Researcher: The target is a bacterial DUF86 domain-containing protein.

Target sequence: MPRDFKEYLVDILQTARSIQNFVSDMTYDDFIADEKTVFAVIQGFEIIGEAAKNIPKDITDIYPEIDWSAMSKMRDLLIHHYFGIQHSIIWETIKKRIPLLIEKLPEILKDYGSE

Starting minibinder sequence: SPDMLTPDEYKELVAIVENSGLDDENKKAFKHVLDLGDKDIVRAGFRQAAEQEAGEGDDPDQAAARREVARAILEILNAQ

Modeller: Every structure and every change in binding described here is a computed prediction, with no measurement behind it.

Researcher: The first step is Q48E, in the binder's helix 3. What happens?

Modeller: The predicted effect is positive, and Glu48 enters the baseline. Like glutamine, it rests against the target's Gly84, Ile85 and Ser88 and hydrogen-bonds to Ser88. The contacts are unchanged, but a negative charge may suit the backbone NH groups at the start of this target helix.

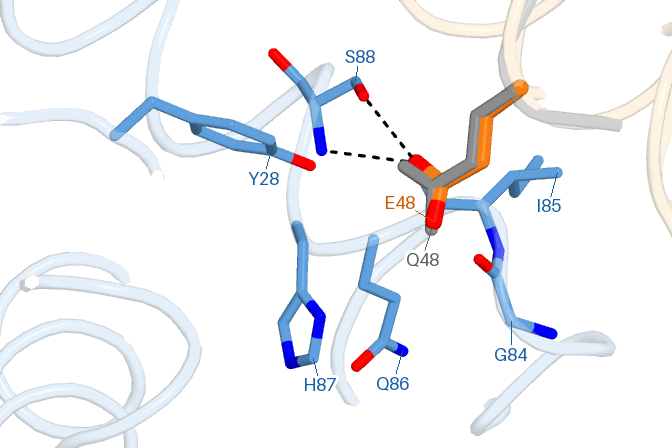
Q48E, with the old side chain gray, the new one orange and target residues, including Gly84, Ile85 and Ser88, blue. In every panel, a dashed line is a polar contact in that particular model; the text counts only contacts that most of the models share.

Researcher: What about A29V with H32K, in helix 2?

Modeller: Together they have a negative predicted effect. Val29 keeps alanine's contact with the target's Phe83 but loses Tyr82. Lys32 hydrogen-bonds to the target's His80, giving up histidine's contacts with Asp76, Leu77 and Tyr82. The reduced packing may be the cost.

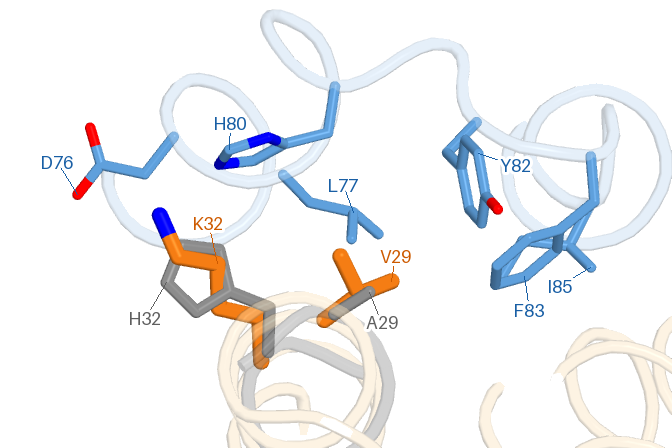
A29V and H32K beside target Asp76, Leu77, His80, Tyr82 and Phe83.

Researcher: And A29L with H32Y?

Modeller: The predicted effect is neutral, so the baseline stays. Leu29 trades the target's Tyr82 and Phe83 for His81 and Ile85, while Tyr32 keeps Asp76 and Leu77 and exchanges Tyr82 for His80. Gains and losses seem to balance.

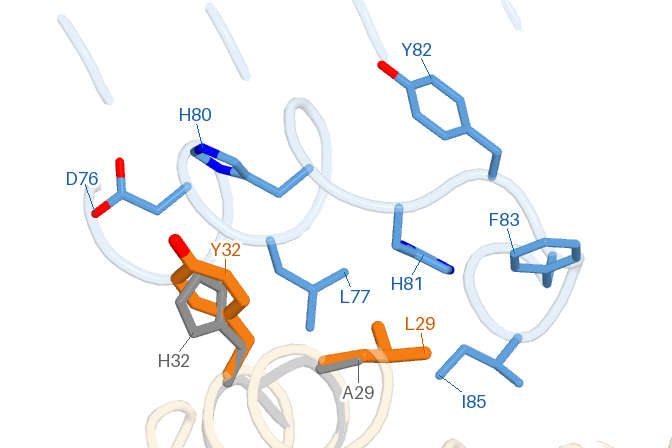
A29L and H32Y near target Leu77, His80, His81, Tyr82 and Ile85.

Researcher: How does A29I do alone?

Modeller: Its predicted effect is negative. Isoleucine still touches the target's Tyr82 but leaves Phe83. The binder also loses hydrogen bonds from His32 to Tyr82 and from Glu48 to the Ser88 backbone, suggesting that the added bulk disturbs the fit in this setting.

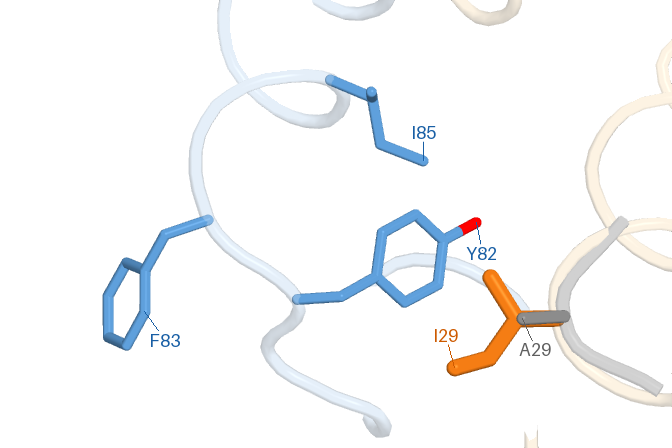
A29I with target Tyr82, Phe83 and Ile85.

Researcher: What do E25R and F30Y do, also in helix 2?

Modeller: They have a positive predicted effect and are carried forward. Arg25 lies against the target's Tyr82, which glutamate only grazes, and Tyr30 meets Ile85 in place of Phe83. The binder's Phe46 and Ala49 also reach Ile85. Better burial of that hydrophobic side chain may help, though neither replacement can be credited alone.

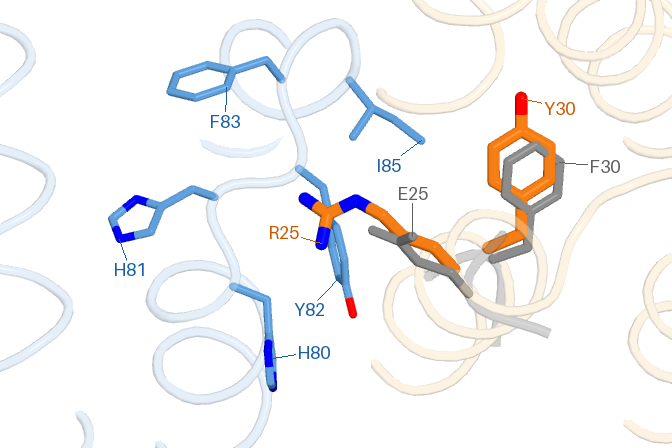
E25R and F30Y beside target Tyr82, Phe83 and Ile85.

Researcher: Suppose A29I comes with Q52T, in the loop after helix 3?

Modeller: Predicted binding is essentially unchanged, and neither is kept. Position 29 touches the target's Tyr82 either way. Thr52 retains the contact with target Gly84, adding Phe83 and a hydrogen bond to the Gly84 backbone, yet the pair shows no net gain.

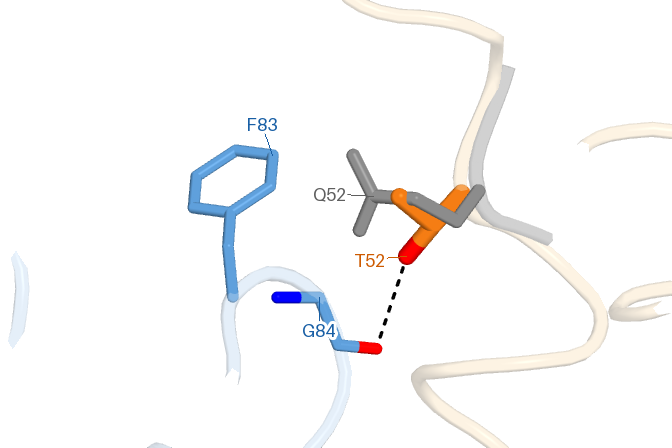
Q52T next to target Phe83 and Gly84.

Researcher: What about A29V plus A49Q, in helix 3?

Modeller: The predicted effect is strongly negative. Both positions keep their target partners, Tyr82 and Ile85 respectively, but the binder's Leu36, Ile41 and Phe46 lose hydrophobic contacts. Glutamine may be too large for the space alanine occupies.

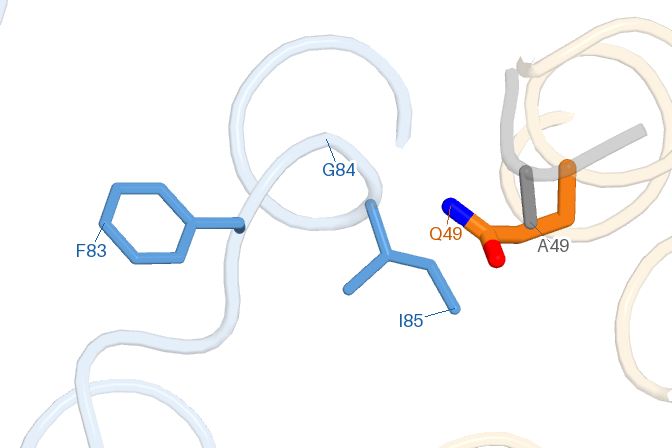
A49Q near target Phe83, Gly84 and Ile85.

Researcher: And E48M with A49G?

Modeller: This step has a large negative predicted effect, and the binder cannot be placed reliably. Methionine's side chain cannot reproduce glutamate's hydrogen bonds to the target's His87 and Ser88. Glycine removes the methyl group beside target Ile85 and tends to loosen helices. Either could contribute.

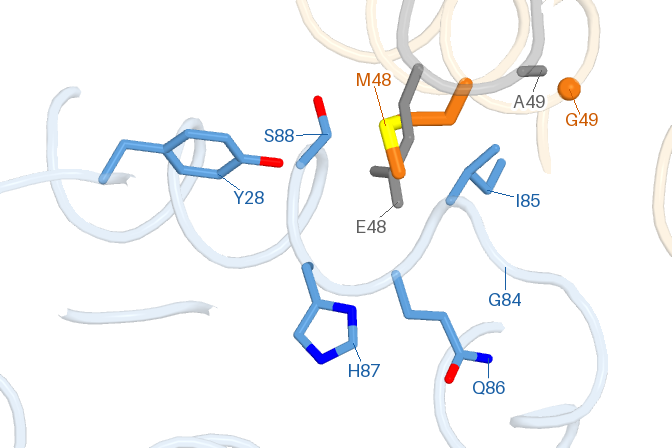
E48M and A49G with target Gly84, Ile85, His87 and Ser88.

Researcher: What does H32F do by itself?

Modeller: It has a strongly negative predicted effect. Phenylalanine keeps the target's Leu77 and Tyr82 and adds His80, but cannot make histidine's hydrogen bond to Tyr82. Perhaps the rigid ring fits too poorly to repay that loss, though the contacts hardly explain so large a drop.

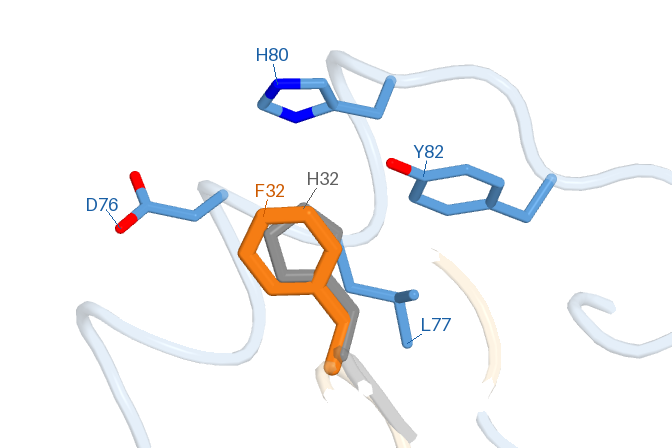
H32F among target Asp76, Leu77, His80 and Tyr82.

Researcher: What if R25E and E48Q restore those starting residues?

Modeller: The predicted effect is sharply negative. Glu25 loses arginine's hold on the target's Tyr82. Gln48 still bonds to target Ser88, but its other backbone bond shifts from His87 to Gly84. Packing around the target's Ile85 and Ile89 also thins, which may add to the cost.

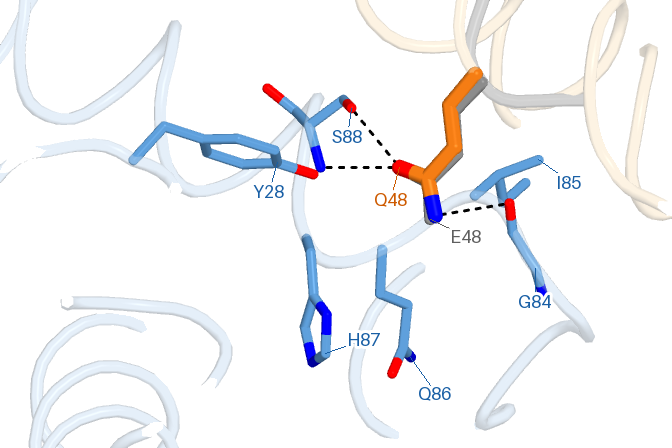
E48Q beside target Gly84, Ile85, His87 and Ser88.

Researcher: How does A29I fare with H32M?

Modeller: The pair has a positive predicted effect and joins the baseline. Ile29 reaches the target's Leu77 and His80 as well as Tyr82. Met32 gives up Tyr82, hydrogen bond included, and lies along Asp76, Leu77 and His80. The binder's Asp3 also gains a salt bridge to target Lys96. Since A29I alone is unfavorable on an earlier baseline, flexible methionine may be making room for it.

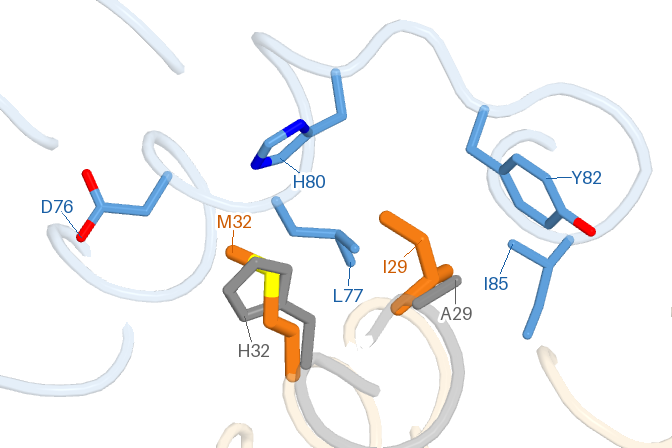
A29I and H32M with target Asp76, Leu77, His80 and Tyr82.

Researcher: What about A44G and A49V, both in helix 3?

Modeller: Their predicted effect is strongly negative. Ala44's packing against the target's Ser88 and Glu92 gives way to a hydrogen bond from the glycine backbone to Ser88, and Val49 loses Ile85. Alanine may suit both sites because it is compact and favors a helix.

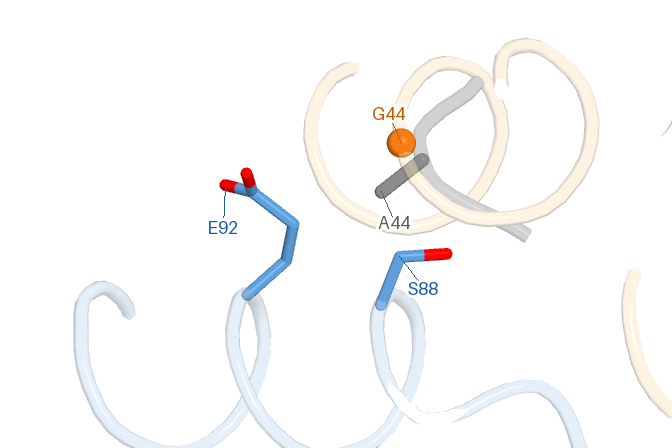
A44G near target Ser88 and Glu92.

Researcher: And M4I, in the binder's opening loop, with E48I?

Modeller: The predicted effect is negative by a wide margin. Met4 only brushes the target's Asp67 and Arg97, and Ile4 has no lasting contact. Ile48 still touches target Ile85 and Ser88 but makes none of glutamate's hydrogen bonds, which seems the likelier cause.

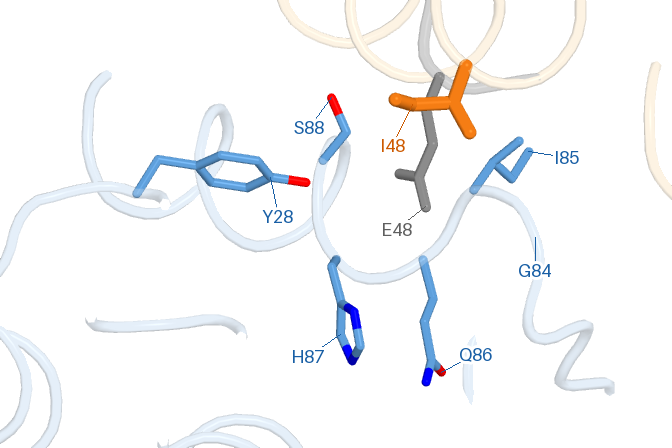
E48I beside target Ile85, His87 and Ser88.

Researcher: What follows from D3E in that loop and R66I in helix 4?

Modeller: A large negative predicted effect. Glu3 preserves the salt bridge to the target's Lys96, whereas Ile66 loses arginine's hydrogen bond to Tyr82. The binder's Arg25 leaves Tyr82 too, so weaker support around that ring may be responsible.

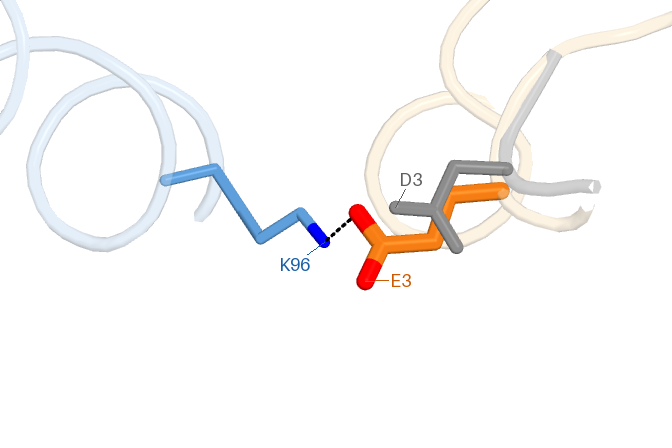
D3E with target Lys96.

Researcher: How about N26F in helix 2 with I41K in helix 3?

Modeller: The predicted effect is strongly negative, with no dependable model of the complex. In the baseline, Asn26 hydrogen-bonds to the target's Tyr82, and Ile41 sits against Ile89, Glu92 and Thr93. Phenylalanine cannot make that bond, and lysine would bring a positive charge near target Lys96 and Arg97. Both are possible causes.

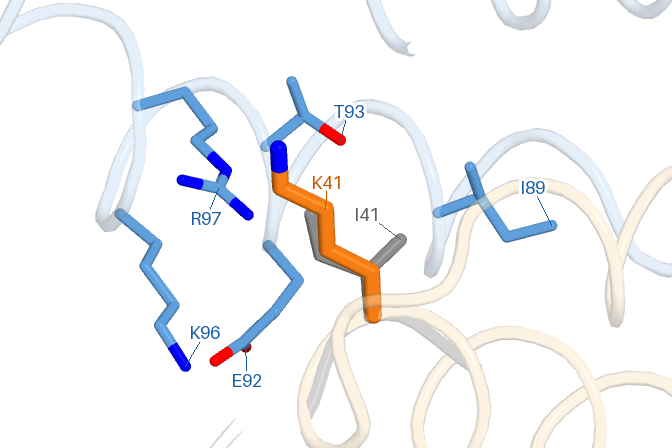
I41K, with the variant laid onto the earlier design's pose, near target Ile89, Glu92, Thr93, Lys96 and Arg97.

Researcher: What does E48Q do on its own?

Modeller: Its predicted effect is negative. Glutamine keeps the bonds to the target's Ser88 but loses those to the Ile85 and His87 backbone, and nearby hydrophobic contacts fall away. Glutamate accepts hydrogen bonds through both oxygens, which probably suits this run of backbone NH groups.

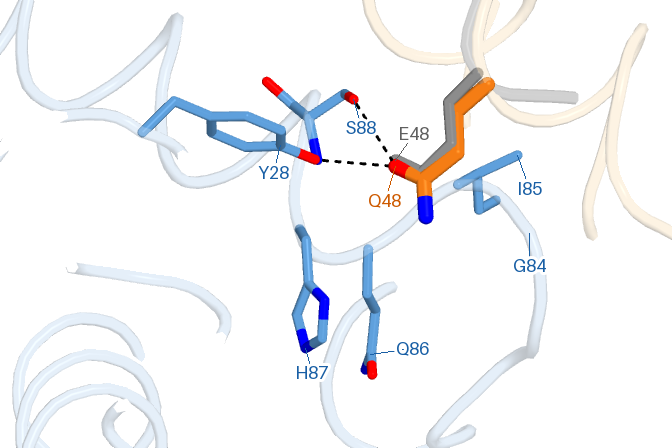
E48Q near target Gly84, Ile85, His87 and Ser88.

Researcher: And M32F with Q52E?

Modeller: Here the predicted effect is heavily negative. Phe32 keeps the target's Leu77 and His80 but loses Asp76, while Glu52 scarcely reaches Gly84. The binder's Ile29 also loses target His80. This agrees with phenylalanine fitting poorly at 32, although Glu52 may share the blame.

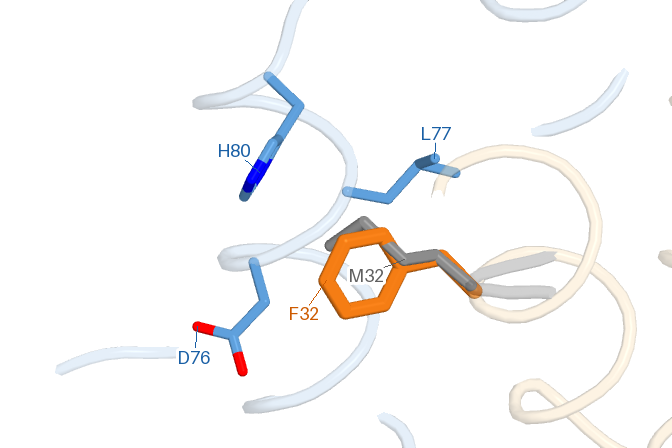
M32F beside target Asp76, Leu77 and His80.

Researcher: What about Q52T together with E75R, in helix 4?

Modeller: The predicted effect is positive, and both are kept. Where glutamine only touches the target's Gly84, Thr52 also bonds to its backbone and meets Phe83. Position 75 has no stable target contact before or after. Elsewhere, the binder's Ile41 gains target Arg97, while its Asp3 loses the salt bridge. Threonine offers the visible explanation, but its earlier pairing is neutral, so Arg75 may matter too.

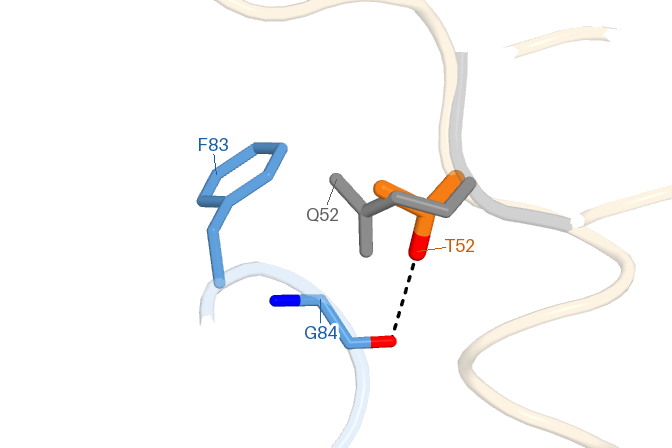
Q52T with target Phe83 and Gly84.

Researcher: Which design is best overall?

Modeller: The one carrying E25R, A29I, F30Y, H32M, Q48E, Q52T and E75R. Relative to the start, the predicted effect is strongly positive, and the interface is modelled with confidence.

Its sequence: SPDMLTPDEYKELVAIVENSGLDDRNKKIYKMVLDLGDKDIVRAGFREAAETEAGEGDDPDQAAARREVARAILRILNAQ

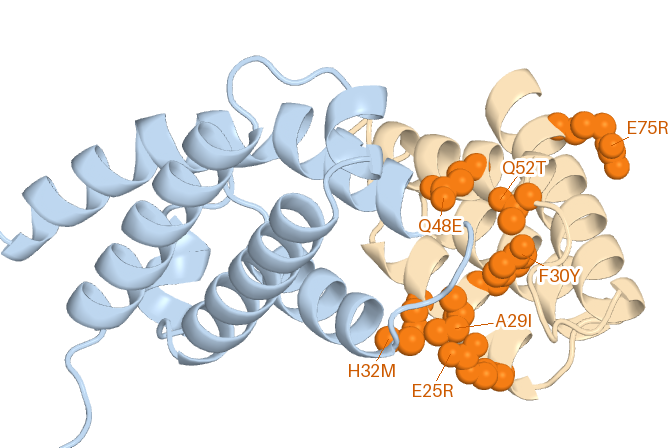
The final complex, with the target pale blue, the binder pale orange and side chains that differ from the start as orange spheres.

Researcher: So what does this target want from a binder?

Modeller: The predictions most clearly favor glutamate at binder position 48, accepting hydrogen bonds from the target's Ile85 to Ser88 stretch. They also favor hydrophobic cover for target Ile85 and Ile89, supplied by the binder's Tyr30, Val33, Leu36, Ile41 and Phe46, with small alanines at 44 and 49.

Against the target's Leu77 and His80, they favor Ile29 and Met32 as a pair. The binder's Arg25, Asn26 and Arg66 surround target Tyr82, and its short, polar Thr52 bonds to target Gly84, though this evidence comes from paired replacements. The binder's Asp38 and Asp40 form salt bridges with target Lys96, but no step tests them.

The predictions disfavor uncharged residues at 48 and phenylalanine at 32. Less directly, they argue against glycine at 44 or 49, bulk at 49, lysine at 32 or 41, and stripping polar partners from the target's Tyr82.